A nanobody against a nucleotide modification associated domain

The starting design was a nanobody that laid its three CDRs and part of its framework against a mostly helical surface of a nucleotide modification associated domain-containing protein from Gottschalkiaceae.

Target: MIEFVEDSEEADNVYVDNNYTYVDNDKIRLHEGICKSLNHMYRAKNADYGDSFTKVREEYPNVVLIHLMEKIERLKTIDKNMTTKVDESREDTLKDIANYCIMELVEMQMENK

Starting nanobody: EVQLVESGGGLVQPGGSLRLSCAASGSNIRPYVMAWYRQAPGKGRELVAGISLSGTTLYADSVKGRFTISRDNAKNTLYLQMNSLRPEDTAVYYCAFLASHEGSSHRRLYWGQGTLVTVSS

Backbone model:
């Protein structure tokens, strides 16, 4: 039986008898923060460029695969060349990949409406 | 503006072969991924095959083992070798390049006008 403490004070941690920490895992916090960052990147692109992904996707189904192929190639190049220039970032490439996947999922959900 | 031009389409009997080519006009683009799409009469476009800058490929299941995509990076030219053609391969074939202009990191999808392939006995 798991009891979750919803204390109005700043609850730090909830202990359970089995030495299991249920709340405030550092990975959970980092995952959430990264997701928020990805959403901010998406909002910025949408404000600047409009909804061009939707328009291209309507005419060229599975165009997300073309984008992912390019991003995966960049990732492989970065990993192969550990002394590559600082203007390429593994983190930025991973974020682009994640956002293309999320954008495709958004399109799939919009189609189900 | 960059223009993609497909060639090599035509009429062929079932079991036959065709080789499609696609070239970009101008020399000011940097293609990252090149791809072939096709559109059969009365149907939507579908991705047939893609190839990355380093030569990694993907294929639709319907063409795997019969079609071979390749590229010549020096000429920015895309090819599709189509063997063992079937009537259901009849379509307009379009090339597409995911590319940027030199001096830019902005990716765009460029699209050709298409070349007709008819497979009929």
């Amino acid at each position: 039986m798991i009891e979750f403490v919803e204390d109005s004070e700043e609850a730090d941690n909830v202990y359970v008898d089995n030495n299991y920490t249920y709340v405030d895992n550092d990975k959970i916090r980092l995952h959430e923060g990264i997701c928020k960052s990805l959403n901010h990147m998406y909002r910025a692109k949408n404000a600047d460029y409009g909804d061009s992904f939707t328009k291209v996707r309507e005419e060229y189904p599975n165009v997300v695969l073309i984008h992912l192929m390019e991003k995966i190639e960049r990732l492989k190049t970065i990993d192969k060349n550990m002394t590559t220039k600082v203007d390429e970032s593994r983190e930025d490439t991973l974020k682009d990949i994640a956002n293309y996947c999320i954008m495709e999922l958004v399109e799939m959900q919009m189609e189900n409406k | 503006e960059v223009q993609l031009v497909e060639s090599g389409g035509g009429l062929v009997q079932p079991g036959g072969s065709l080789r499609l080519s696609c070239a970009a006009s101008g020399s000011n683009i940097r293609p990252y991924v090149m791809a072939w799409y096709r559109q059969a009469p009365g149907k939507g476009r579908e991705l047939v095959a893609g190839i990355s800058l380093s030569g990694t490929t993907l294929y639709a299941d319907s063409v795997k083992g019969r079609f071979t995509i390749s590229r010549d990076n020096a000429k920015n030219t895309l090819y599709l070798q189509m063997n063992s053609l079937r009537p259901e391969d009849t379509a307009v074939y379009y090339c597409a390049f995911l590319a940027s202009h030199e001096g830019s990191s902005h990716r765009r999808l460029y699209w050709g006008q298409g070349t007709l392939v008819t497979v009929s006995s």

Residues are numbered sequentially along each chain, not by an antibody scheme. All structures and binding effects here were computed, and none was measured.

The nanobody's Y37, R45, L109 and W111 gathered around the target's Y60. Its V33, A35, L47, L58 and L98 covered a hydrophobic stretch formed by the target's L65, I66 and M69. Along the same helix, the target's E70 met Y32 and formed a salt bridge with R107, while its E73 accepted hydrogen bonds from S52 and S54. Every replacement below was made in the nanobody, and each variant was compared with the reference, meaning the best design up to that point.

The first variant combined A35D, G50L, L98Y and R107Y, and it ranked far worse than the start. No reliable pose emerged, so any explanation rests on the old contacts. A carboxylate where A35 touched the target's I66 could have been costly, as could losing the salt bridge from R107 to the target's E70.

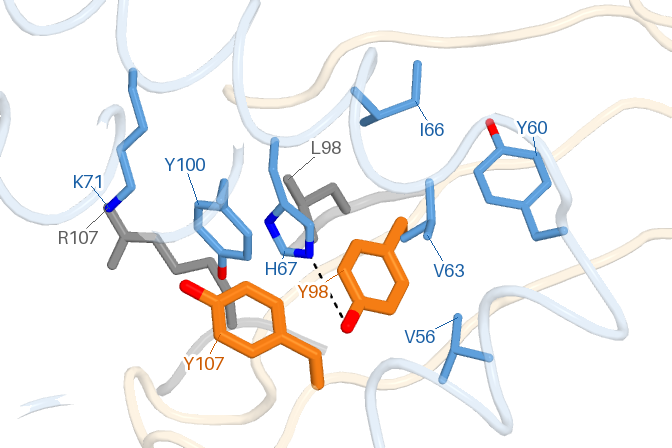
L98Y and R107Y near the target's Y60, I66, H67 and K71, with old side chains in gray, new ones in orange and target residues in blue. The close-ups each come from a single predicted structure, whose polar contacts are dashed; the text counts only contacts that most of the models share.

Y32L, S52T, S54D and L58V together were predicted to impair binding severely. The variant could not be placed with confidence. One plausible cause was S54D, which put a negative charge where serine had hydrogen-bonded to the target's E73.

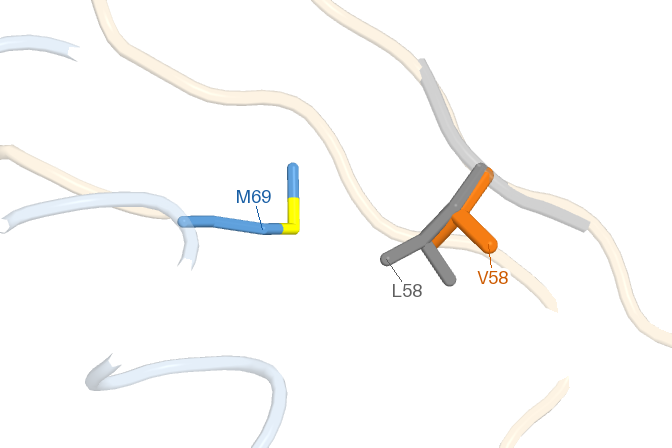
L58V beside the target's M69, with the variant laid onto the earlier pose.

With Y32F, S52N, S54V and L58K at the same positions, the modelled interaction became much weaker. Again there was no dependable pose. Valine lacked the hydroxyl that S54 had offered the target's E73, and lysine brought a charge to where leucine had rested on the target's M69, but these effects could not be separated.

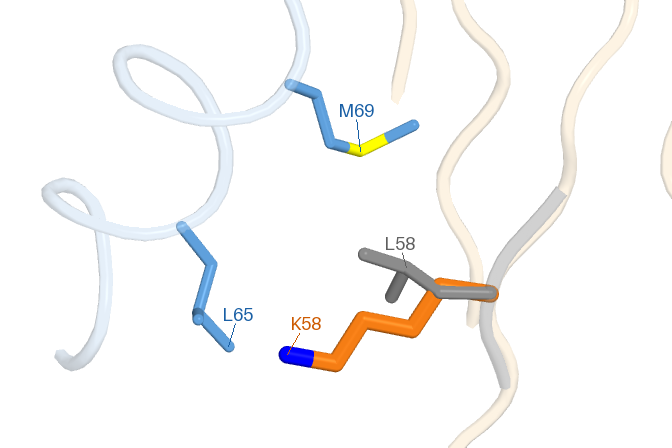
L58K near the target's L65 and M69, superimposed on the earlier pose.

T56M alone outperformed the reference in silico. The threonine in CDR2 had only grazed the target's M69, E73 and K76, whereas methionine lay against M69 and I72. The backbone of the nanobody's S54 also gained a hydrogen bond to E73. The longer, flexible side chain probably helped by reaching hydrophobic surface that threonine left uncovered. This variant became the reference.

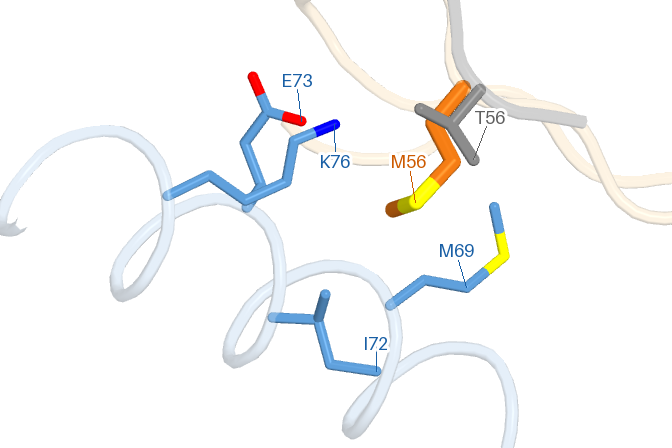
T56M among the target's M69, I72, E73 and K76.

Next came Y32K, L53A, S54G and L109F, which together ranked better. In CDR3, leucine had only brushed the target's V56, V63 and I66, while phenylalanine packed against V56, Y60 and V63. K32 kept the tyrosine's contact with the target's E70. Glycine gave up the serine's side-chain hydrogen bond to the target's E73 but kept the backbone one, and A53 added a backbone bond of its own. This comparison could not apportion the gain, and all four replacements were carried forward.

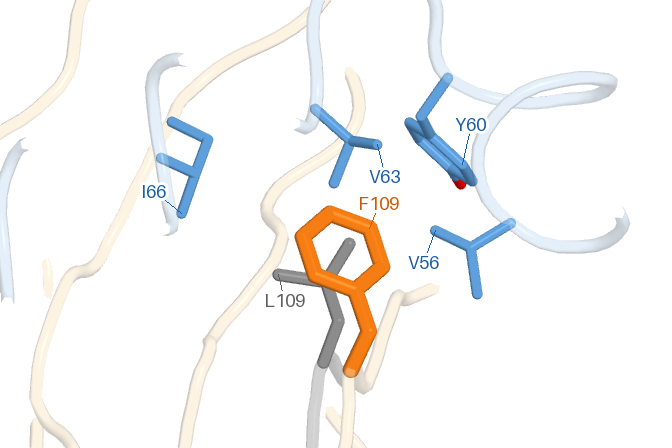
L109F beside the target's V56, Y60, V63 and I66.

A variant carrying V33R, G50A, S52T and G54D underperformed badly in silico. It yielded no trustworthy pose. V33 had sat against the target's I66, M69 and E70, where arginine may have been too large, and an aspartate at position 54 may have been repelled by the target's E73.

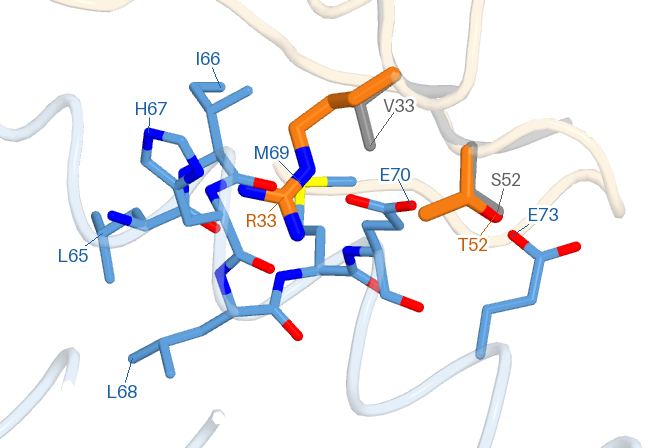
V33R and S52T near the target's I66, M69, E70 and E73, overlaid on the earlier pose.

S52T, this time with S105D and R108H, was predicted to improve binding. Threonine retained the serine's hydrogen bond and packing with the target's E73 and also reached M69, presumably through its extra methyl group. Positions 105 and 108 had no persistent target contact before or after, although an effect through charge or loop shape remained possible. A53 lost its backbone bond to E73, and L98 its contact with the target's E70. The variant became the reference, and it suggested that S52T was not by itself behind the earlier losses.

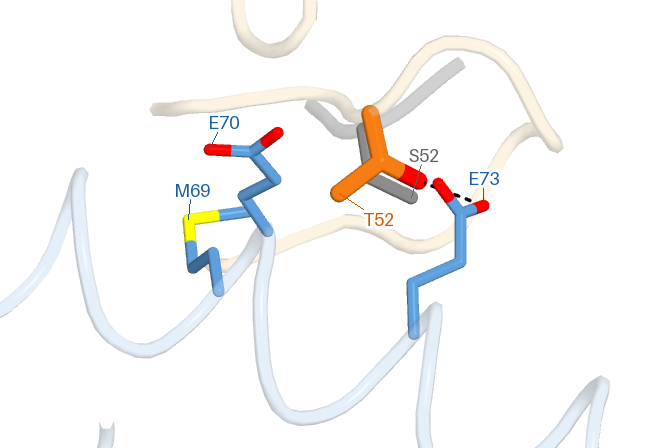
S52T next to the target's M69, E70 and E73.

The combination of K32I, L58R, L98H and F109E ranked far worse. No convincing pose was found. L58, L98 and F109 had all covered largely nonpolar target surface, including M69, I66 and V63 respectively, so polar or charged side chains were probably a poor match there.

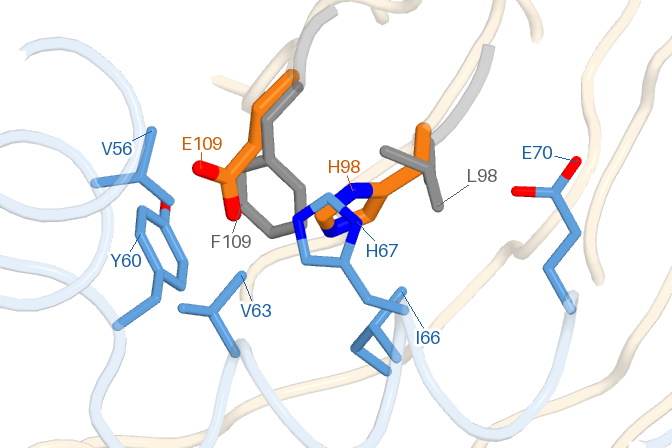
L98H and F109E near the target's V56, Y60, V63, I66 and H67, laid onto the earlier pose.

V33I, L98I and R107K greatly weakened the modelled interaction, conservative as they were. I33 kept the valine's contacts, but I98 held only the target's I66 and no longer touched H67. Lysine lost the arginine's packing and salt bridge with the target's E70 while staying near the like-charged K71. The nanobody's F109 also left I66, though W111 gained the target's V56. Side-chain shape and reach seemed to matter even within a chemical class.

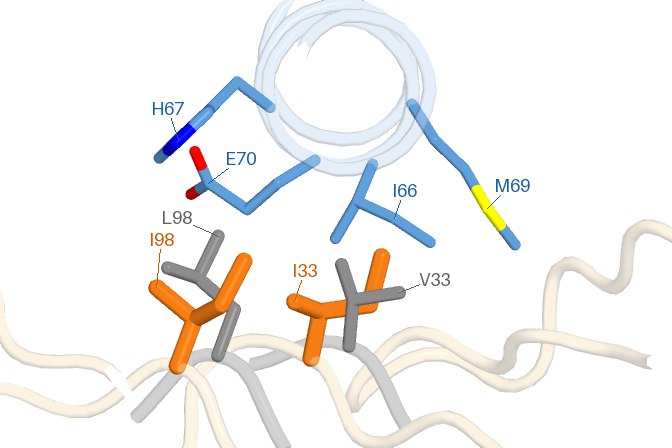
V33I and L98I against the target's I66, H67, M69 and E70.

K32R on its own ranked about level with the reference. Arginine kept the contact with the target's E70 and added a salt bridge, while F109 lost its contact with the target's I66. The new ion pair brought no net gain, and K32 stayed.

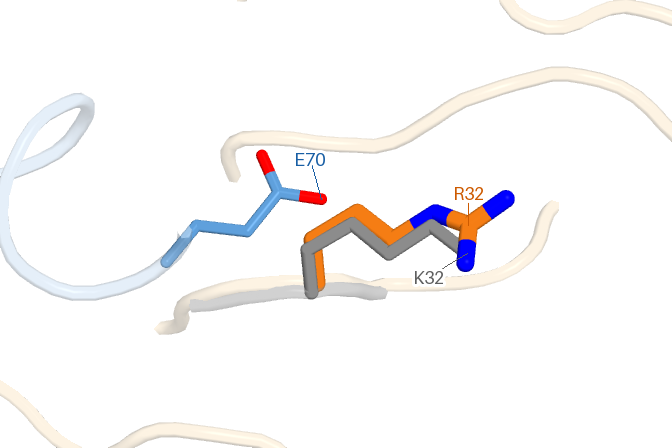
K32R beside the target's E70.

The single replacement F109V was predicted to impair binding sharply. Phenylalanine had spanned the target's V56, Y60, V63 and I66, and valine reached only V56. The nanobody's L47 also lost I66, although L98 regained the target's E70. This variant isolated position 109 and suggested that the patch needed the breadth of the ring as well as its hydrophobicity.

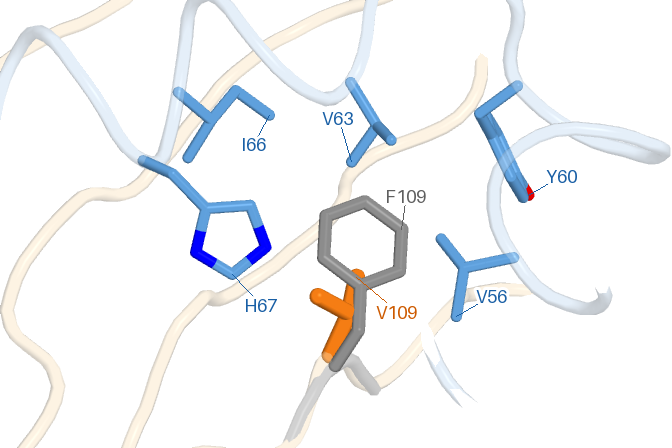
F109V near the target's V56, Y60, V63, I66 and H67.

T57S left the modelled interaction essentially unchanged. Both residues only skimmed the target's M69, so the methyl group apparently contributed little. The reference kept its threonine.

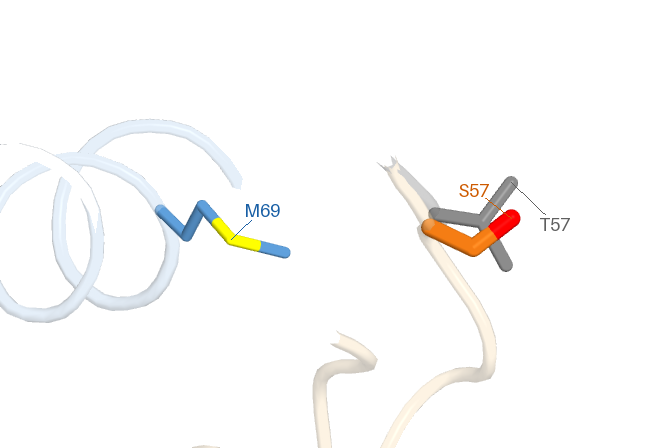
T57S near the target's M69.

With A35R alone, the design underperformed by a wide margin in silico. No credible pose remained. Alanine had touched the target's I66 only lightly, but that need not have meant spare room, and a long, charged side chain probably could not fit beside this hydrophobic residue.

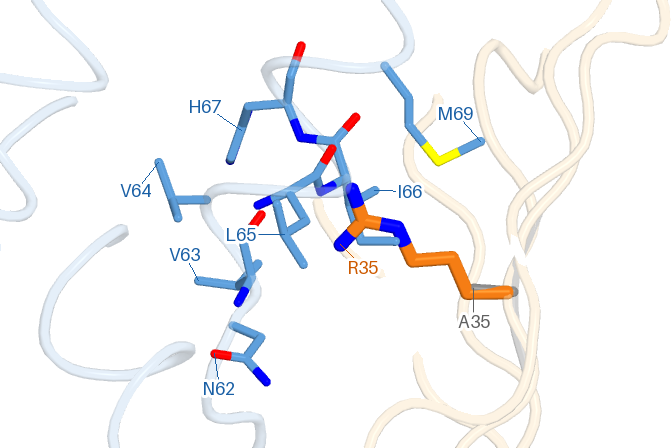
A35R near the target's N62, V63, L65, I66 and M69, superimposed on the earlier pose.

V33F, A35I and L98F together ranked far worse. I35 packed on the target's I66 more fully than alanine had, but F33 lost the valine's contact with the target's E70, and F98 touched H67 without reaching I66. The nanobody's L47 also came away from the target's L65. The combined bulk may have kept the two surfaces from seating closely.

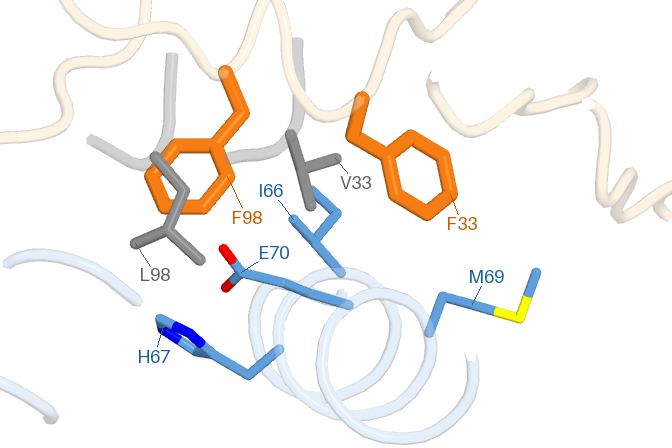
V33F and L98F beside the target's I66, H67, M69 and E70.

For G55I, L58I and R107I, the modelled interaction was weaker. I58 added the target's L65 to its contact with M69, and Y37 packed on the target's P61. However, neither I55 nor I107 held a lasting contact, so the salt bridge to E70 was gone, while L47 lost L65 and F109 lost I66. The missing arginine was a plausible cause, though it was not tested alone.

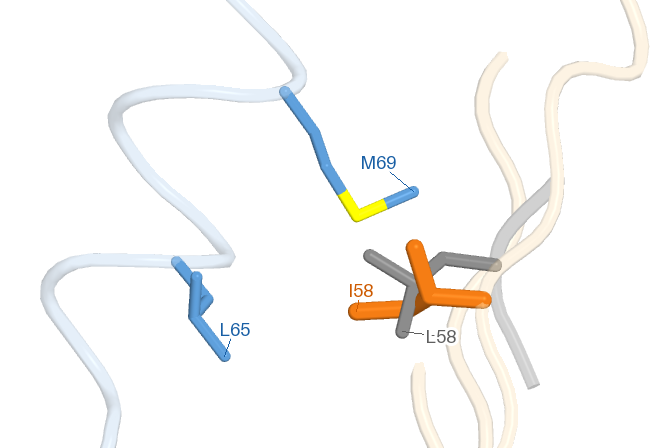
L58I against the target's L65 and M69.

K32D, G54S and F109L were predicted to impair binding heavily. Aspartate placed a like charge beside the target's E70, and leucine kept the target's V56 and Y60 but gave up V63 and I66. Serine restored a side-chain hydrogen bond to the target's E73, which did not make up for the rest.

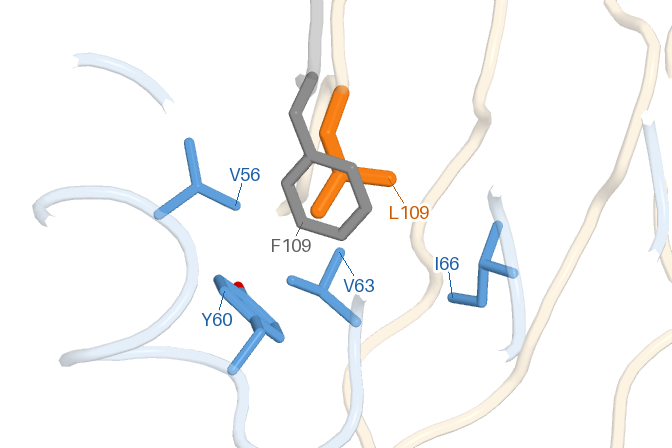
F109L beside the target's V56, Y60, V63 and I66.

A variant with K32I, T52I and F109Y ranked far worse. Its pose was too uncertain to interpret. Isoleucine could not supply the threonine's hydrogen bond to the target's E73, the positive charge beside E70 was removed, and tyrosine added a hydroxyl at a largely nonpolar patch. Any of these might have contributed.

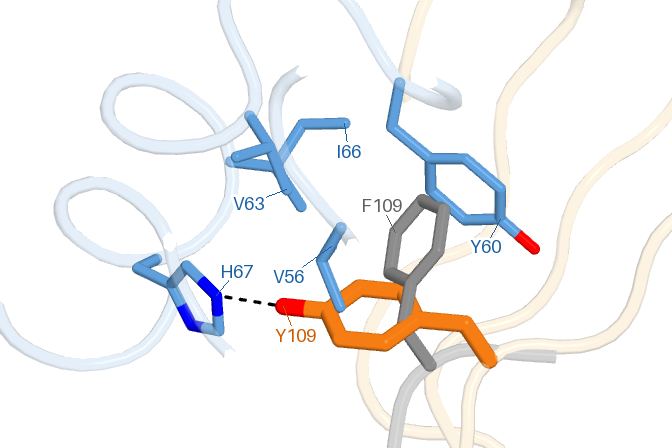
F109Y near the target's V56, Y60, V63, I66 and H67.

The best design overall carried Y32K, S52T, L53A, S54G, T56M, S105D, R108H and L109F. It ranked far better than the start, and its predicted interface was of moderate confidence.

Final nanobody: EVQLVESGGGLVQPGGSLRLSCAASGSNIRPKVMAWYRQAPGKGRELVAGITAGGMTLYADSVKGRFTISRDNAKNTLYLQMNSLRPEDTAVYYCAFLASHEGSDHRHFYWGQGTLVTVSS

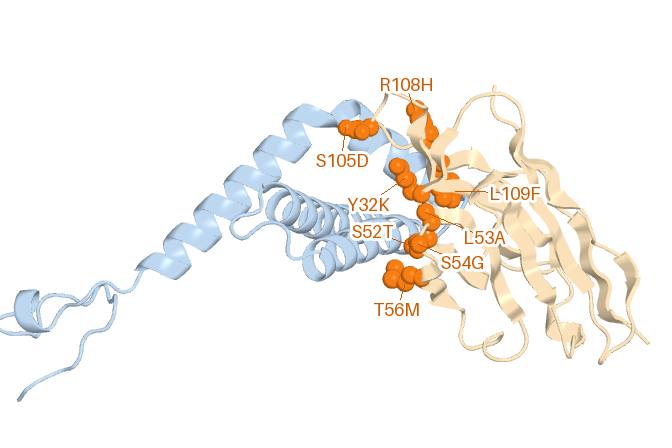
The final complex, with the target in pale blue, the nanobody in pale orange and side chains that differ from the start as orange spheres.

Against this target, the predictions favored close-fitting hydrophobic coverage with polar partners for two glutamates. The target's V56, Y60, V63 and I66 were best served by phenylalanine at nanobody position 109, with the framework's Y37, R45 and W111 around Y60. The target's L65, I66 and M69 suited the modest aliphatic side chains of V33, A35, L47, L58 and L98, and methionine at nanobody position 56 extended that coverage to I72. The best design met the target's E70 with R107 and K32, where arginine did about as well, and its E73 with the hydroxyl of T52 and the backbone of G54.

The clearest things to avoid were a small side chain such as valine at nanobody position 109 and arginine at position 35. Less certainly, since they appeared only in combinations, the predictions also disfavored acidic residues facing the target's E70 or E73, charges or added bulk over its I66 and M69, and the loss of the nanobody's R107.